Mutational analysis of a minibinder against a ubiquitin-like domain-containing protein

The target was a ubiquitin-like domain-containing protein from Magnoliopsida.

Target sequence: MIEVVLNDRLGKKVRVKCNEDDTIGDLKKLVAAQTGTRADKIRIQKWYNIYKDHITLKDYEIHDGMGLELYYN

Starting binder sequence: SPDEEELSDEERRLSERDQRTFAALVLALARRGGMSARAIAREVARRLPRRYRTPAFLRMFERVARNVLVNLRH

In silico complex, binder last:
């Protein structure tokens, strides 16, 4: 169980508890449920990183407390 | 690591031209094999303009290189 911090363009922080074994796609679904949005309208990135939906947070070395950038398509 | 995430987007910004060069270099070096993310980041920094040779840019280059290596393996 880890907590990631997603920062949107308005400066709002969304804190999501998840598992390192979750995929990026799973994280999008958790964010969607918490924010009342659709998972397929969510883009998660960090600087110039490209995150693929089927790869786990653990494989990307996304750690507890890590900040990610949240965008809506 | 919270301290790594506090740099502003503008502090980490590449020009649009340099972004294209950066993306092509990282992918080409990663596809050669045998280079760590750190080695790729150092080589990218060497080939880009000197203004990107800062600890902040180097950390960003390394994380992007690591992601590209992960993407190529999966």
């Amino acid at each position: 169980m880890i907590e990631v911090v997603l920062n949107d363009r308005l400066g709002k922080k969304v804190r999501v508890k998840c598992n390192e074994d979750d995929t990026i796609g799973d994280l999008k679904k958790l964010v969607a449920a918490q924010t009342g949005t659709r998972a397929d309208k969510i883009r998660i990135q960090k600087w110039y990183n490209i995150y693929k939906d089927h790869i786990t947070l653990k494989d990307y070395e996304i750690h507890d407390g890590m900040g990610l950038e949240l965008y809506y398509n | 690591s919270p301290d790594e995430e506090e740099l502003s987007d503008e502090e980490r910004r590449l020009s649009e031209r340099d972004q294209r060069t950066f993306a092509a270099l990282v992918l080409a070096l990663a596809r050669r094999g045998g280079m760590s993310a750190r080695a790729i980041a150092r080589e990218v920094a060497r080939r880009l303009p000197r203004r990107y040779r800062t600890p902040a840019f180097l950390r960003m280059f390394e994380r992007v290189a690591r992601n590209v290596l992960v993407n190529l393996r999966h």

Nothing was tested at the bench, and all structures and effects on binding were computed predictions.

(1) Met60→Arg/Val70→Trp/His74→Arg was predicted to be harmful relative to the starting binder, which served as the first template. Neither sequence could be placed reliably on the target, so no contact could account for the difference.

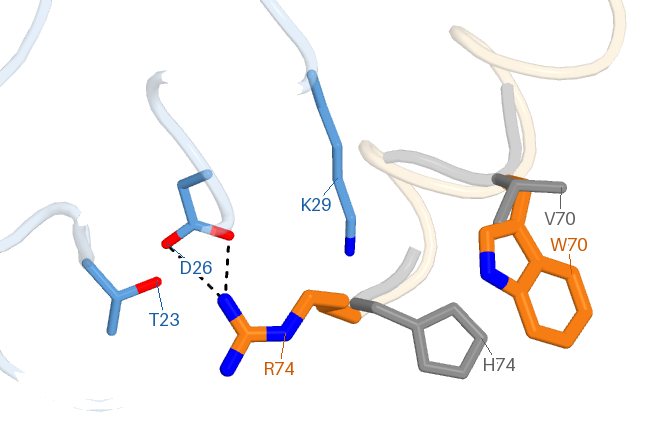
His74→Arg and Val70→Trp near target Thr23, Asp26 and Lys29, with the template overlaid on the variant's pose, old side chains in gray, new ones in orange and target residues in blue. Only one of the repeated predictions is pictured each time, with dashes for its possible hydrogen bonds; the text counts only contacts that most of the models share.

(2) Glu5→Asp/Asn67→Gln/Asn71→Asp was also predicted to be harmful. The binder's position remained uncertain, and the effects of the three mutations could not be separated.

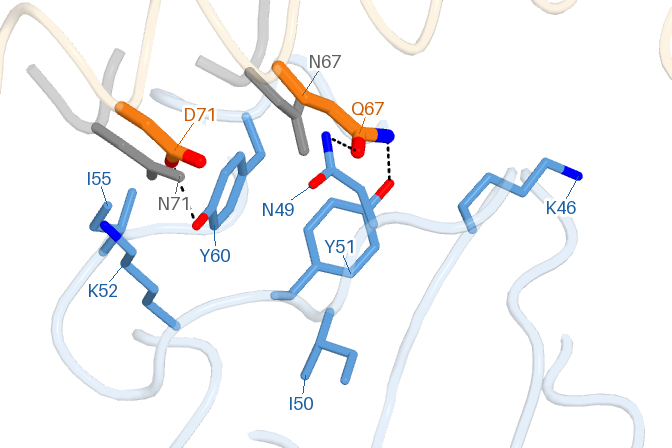
Asn67→Gln and Asn71→Asp beside target Asn49, Tyr51, Lys52 and Tyr60.

(3) Val64→Tyr was predicted to be very helpful, and this variant became the template. The binder now adopted a well-defined pose, in which Tyr64 on helix 4 lay against target Trp47 and Asn49 and hydrogen-bonded to the backbone of target Tyr48 and Asn49. Tyrosine probably anchored this target loop by offering both a broad ring and a hydroxyl, neither of which valine has.

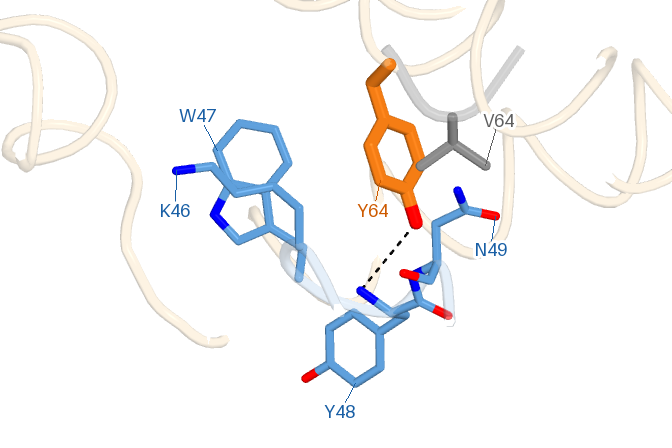
Val64→Tyr beside target Lys46, Trp47, Tyr48 and Asn49.

(4) For Arg20→Met, in binder helix 2, the predicted effect was harmful. Both side chains rested on target Tyr48, so the contacts did not explain the loss, although arginine's charged, planar tip may suit an aromatic ring better.

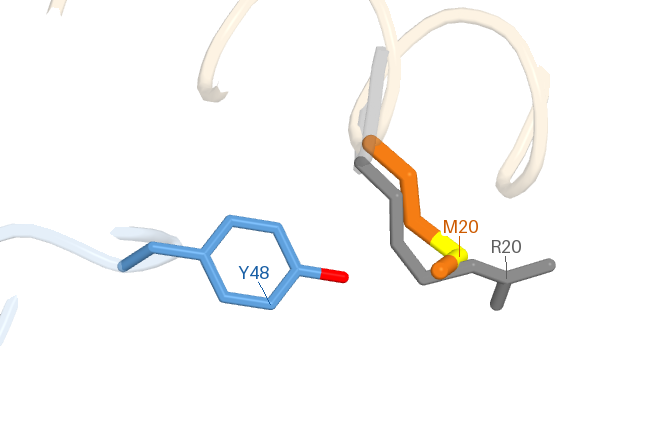
Arg20→Met beside target Tyr48.

(5) Glu6→Phe was predicted to be harmless but brought no gain, and the template was kept. In a loop near the binder's N-terminus, Glu6 had touched target Val5, whereas phenylalanine found no lasting partner. The glutamate's contact apparently contributed little.

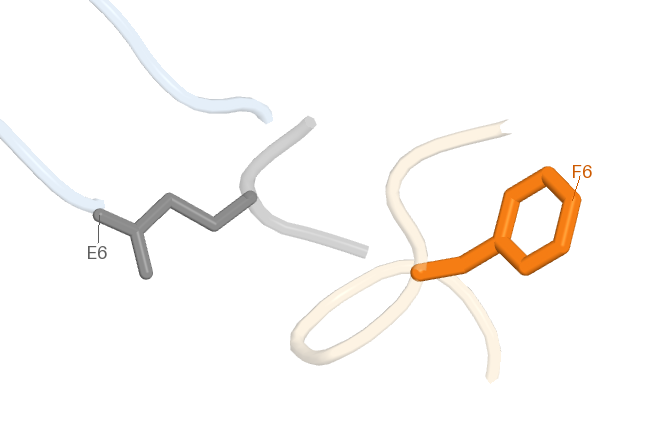
Glu6→Phe, with the template overlaid on the variant's pose and no target residue near enough to draw.

(6) Glu11→Gln was predicted to be very harmful. From binder helix 1, Glu11 had formed a salt bridge with target Lys46 and leaned on target Trp47; the variant had no dependable pose. Because glutamine is similar in size but neutral, the negative charge was probably what mattered.

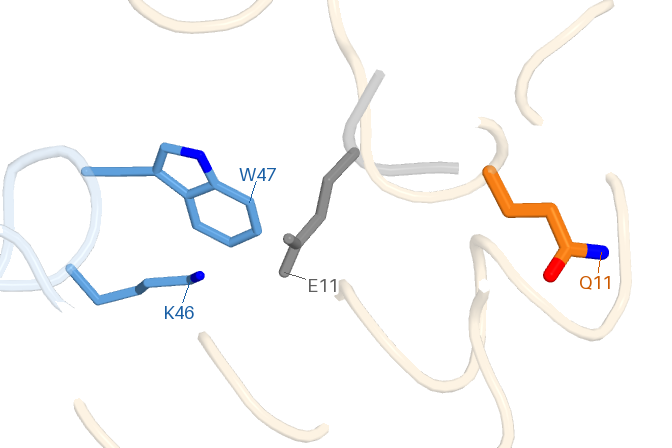
Glu11→Gln beside target Lys46 and Trp47, with the variant overlaid on the template's pose.

(7) Glu6→Asp had a very helpful predicted effect and was carried into the template. Where glutamate had met only target Val5, aspartate also formed a hydrogen bond with target Asn7 and a salt bridge with target Lys13, both on strands. It lay against target Gly67 as well, and their backbones shared a hydrogen bond. With the charge unchanged, the shorter side chain presumably positioned the carboxylate better and let the binder loop settle closer.

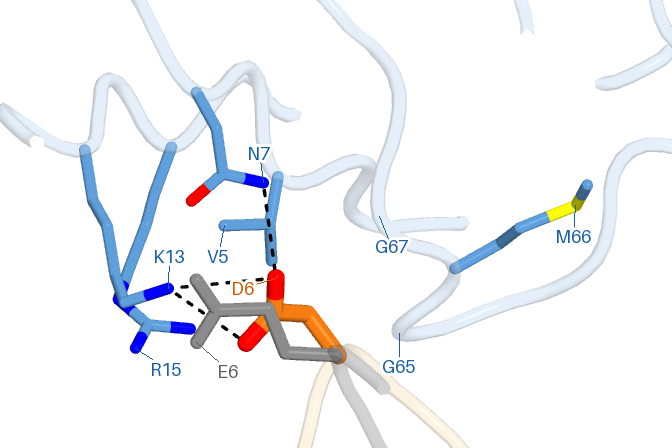
Glu6→Asp among target Val5, Asn7, Lys13 and Gly67.

(8) Asp6→Lys/Arg20→Thr/Arg63→Met was predicted to be highly harmful. Binder positions 6 and 20 lost their steady contacts, while position 63 kept target Met66 and exchanged target Glu61 for Trp47. The binder shifted, bringing its Leu14 and Gln19 onto target Tyr48 and breaking the salt bridge from its Glu11 to target Lys46. Repulsion between the new lysine and target Lys13 was plausible, but that mutation was not tested alone.

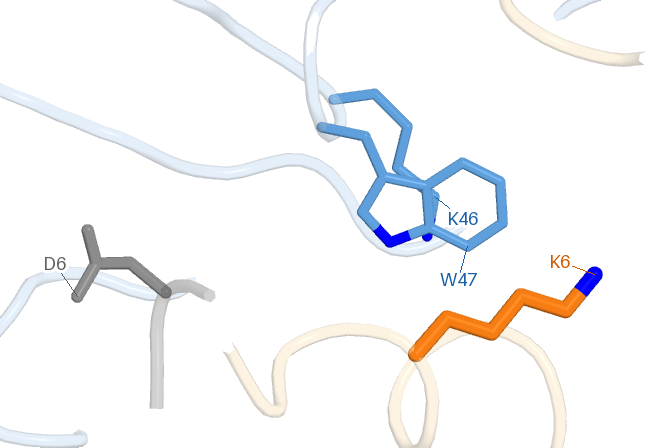
Asp6→Lys with target Lys46 and Trp47, the template overlaid on the variant's pose.

(9) The prediction for Phe22→Leu, in binder helix 2, was very harmful. Leucine still touched target Trp47, as phenylalanine had, but the pose moved and binder Asp6 lost target Val5, Asn7 and Lys13. New contacts with target Trp47 and Tyr48 did not compensate. The larger aromatic ring may have held the binder in an orientation that let Asp6 reach its site.

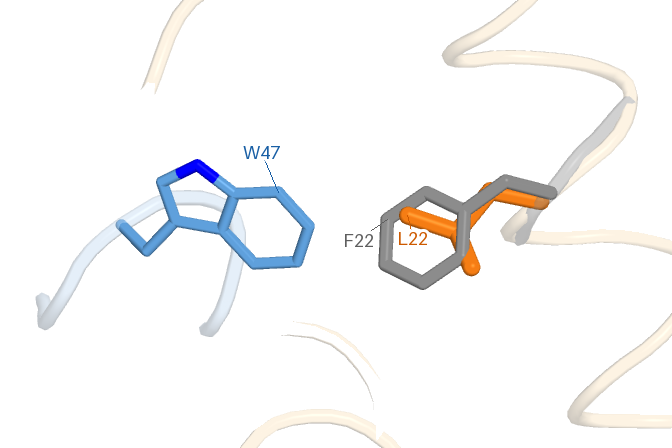
Phe22→Leu beside target Trp47, with the template overlaid on the variant's pose.

(10) Arg20→Met/Arg66→Thr/Asn71→Trp was predicted to be severely harmful, leaving no reliable pose. In the template, binder Arg66 had paired with target Glu61, and binder Asn71 had hydrogen-bonded to target Asn49, Tyr60 and the Ile50 backbone. Threonine cannot form that salt bridge, and tryptophan was probably too bulky for the polar site. Since Arg20→Met had already been unfavorable alone, all three mutations may have contributed.

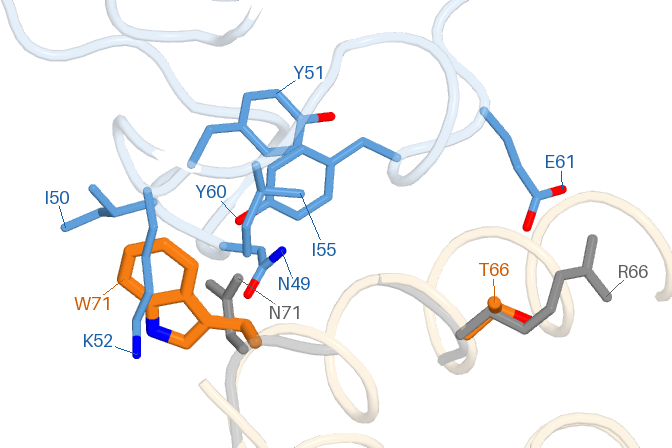
Asn71→Trp and Arg66→Thr near target Asn49, Ile50, Tyr60 and Glu61, with the variant overlaid on the template's pose.

(11) Arg38→Glu/Ala45→Met/His74→Asn was predicted to be helpful, and all three mutations entered the template. Binder positions 38 and 45, in helix 3, had no persistent target contact before or after. The binder's terminal residue stayed against target Ile55, while its backbone hydrogen bond moved from target Lys52 to His54. This small rearrangement did not clearly explain the gain, which could not be assigned to one mutation.

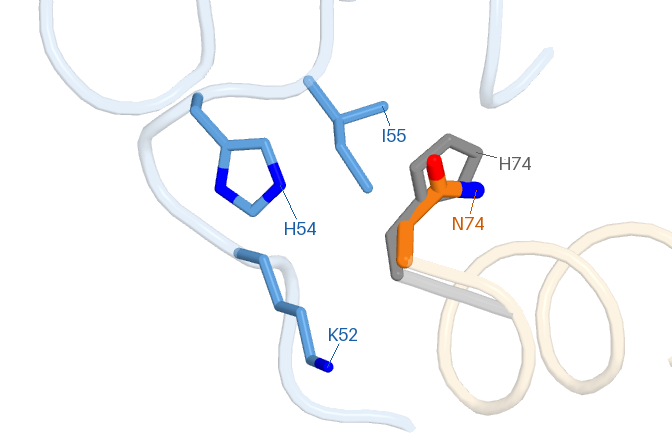
His74→Asn beside target Lys52, His54 and Ile55.

(12) Together, Asp6→Asn/Glu11→Leu/Asn71→Phe were predicted to be very harmful. The binder could no longer be placed with confidence. It had lost the charges that paired with target Lys13 and Lys46, along with the amide that bonded to target Asn49 and Tyr60, and any of these losses could have mattered.

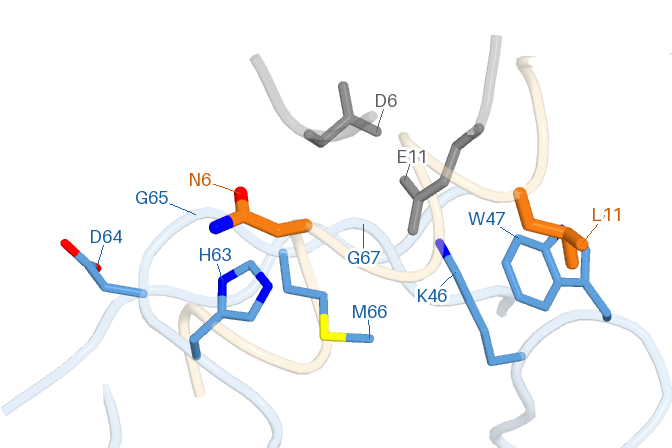
Asp6→Asn and Glu11→Leu near target Lys46, Trp47 and Gly67, with the variant overlaid on the template's pose.

(13) Phe22→Leu, repeated on the updated template, was predicted to be harmful. Leucine only grazed target Trp47, although binder Gln19 and Ala23 made new contacts with that residue. Binder Asp6 again lost target Val5, Asn7 and Lys13, supporting the inference that packing at position 22 influenced a separate part of the interface.

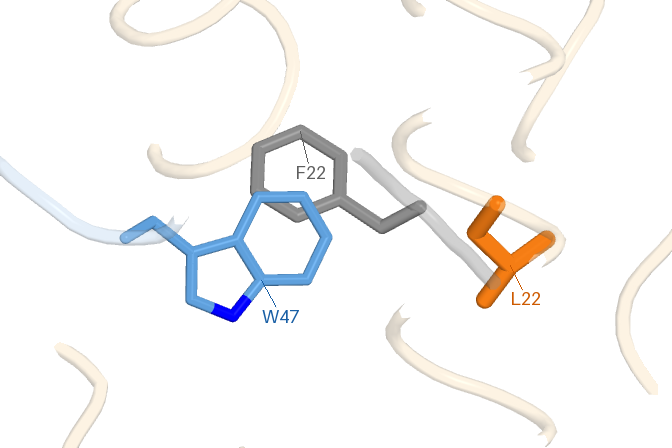
Phe22→Leu beside target Trp47.

(14) A harmful effect was predicted for Asp6→Ser. Serine preserved the contact with target Val5 and the backbone hydrogen bond with target Gly67, but gave up the bonds to target Asn7 and Lys13. A short side chain thus seemed sufficient for the backbone pairing, while the full benefit appeared to require the carboxylate.

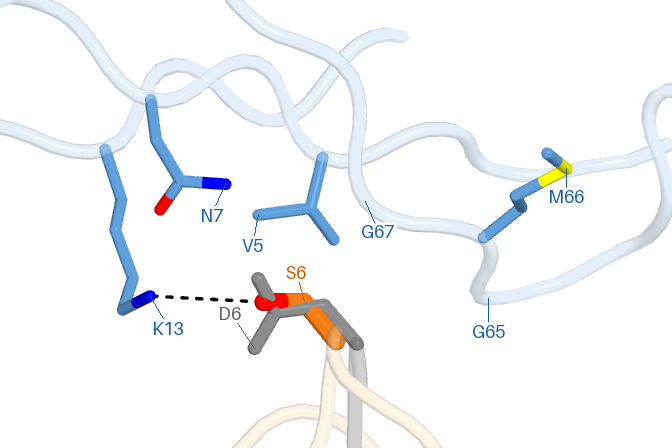
Asp6→Ser among target Val5, Asn7, Lys13 and Gly67.

(15) Gln19→Asn, in binder helix 2, was predicted to be highly harmful. Glutamine had lain against target Trp47, and the variant lacked a well-defined pose. Asparagine carries the same amide on a chain one carbon shorter, which suggested that reach was important here, though its weaker preference for helices may also have counted.

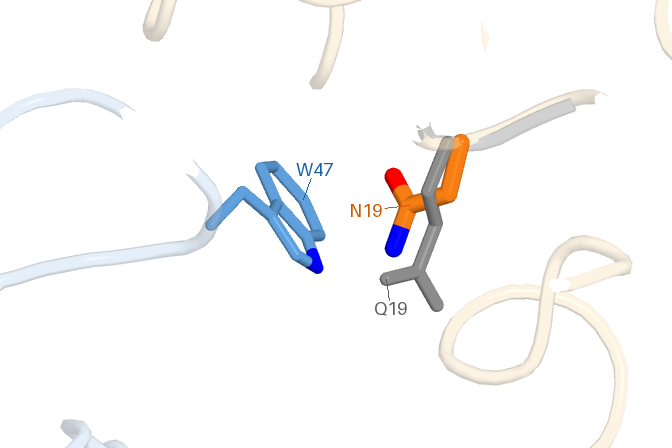
Gln19→Asn beside target Trp47, with the variant overlaid on the template's pose.

(16) Val70→Phe, in binder helix 4, came out as very harmful in the prediction. Valine had fitted against target Ile55 and Tyr60. Phenylalanine kept the first contact but met target Asp59 in place of Tyr60, and binder Asn74 lost its hold on target Ile55. The ring was probably too large for this hydrophobic patch.

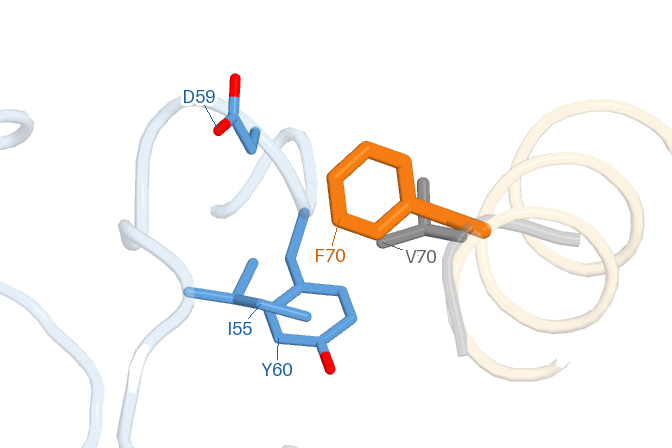
Val70→Phe beside target Ile55, Asp59 and Tyr60.

(17) Leu25→Ile/Arg63→Gln/Asn67→Gln was predicted to be harmless, roughly matching the template, and was not adopted. Binder position 25 had no steady target contact in either form, and Gln63 replaced packing against target Glu61 with a hydrogen bond to its backbone. Binder Gln67 kept the contacts with target Tyr60 and added hydrogen bonds to target Asn49 and Tyr51. The extra bonds brought no net gain, perhaps because polar groups must shed water to form them.

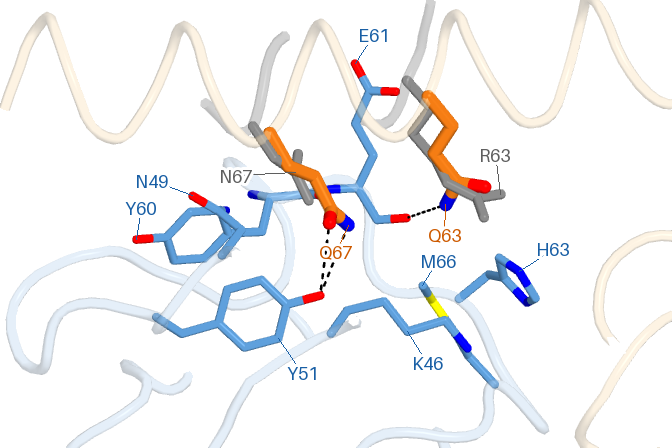
Asn67→Gln and Arg63→Gln near target Asn49, Tyr51, Tyr60 and Glu61.

The best design overall was variant 11, which carried Glu6→Asp/Arg38→Glu/Ala45→Met/Val64→Tyr/His74→Asn. It had a confidently modelled interface and was predicted to be far better than the starting binder.

Its sequence was: SPDEEDLSDEERRLSERDQRTFAALVLALARRGGMSAEAIAREVMRRLPRRYRTPAFLRMFERYARNVLVNLRN

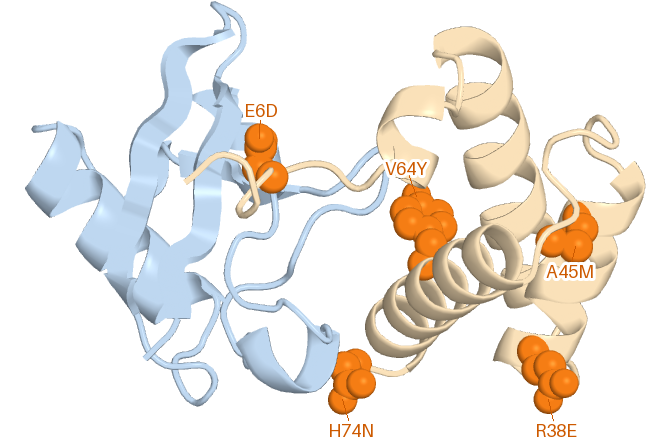
The whole complex, with the target in pale blue, the binder in pale orange and side chains that differ from the start as orange spheres.

Overall, the predictions favored a binder that surrounded the target loop from Lys46 to Asn49. On the binder, this meant tyrosine at 64 to combine packing with hydrogen bonds to the loop's backbone, a negative charge at 11 facing target Lys46, phenylalanine at 22 and glutamine at 19 against target Trp47, and arginine at 20 against target Tyr48. A short acidic side chain at binder position 6 added a second anchor at target Asn7 and Lys13.

Along binder helix 4, a compact hydrophobic residue was preferred at 70, against target Ile55 and Tyr60. Binder Arg66 and Asn71 supplied a salt bridge and a hydrogen-bond network, although neither was mutated alone, and positions 63 and 67 tolerated glutamine together. The predictions argued against removing the binder's charges at 6, 11 or 20, lengthening the acid at 6, shrinking the side chains at 19 or 22, and placing a bulky ring at 70.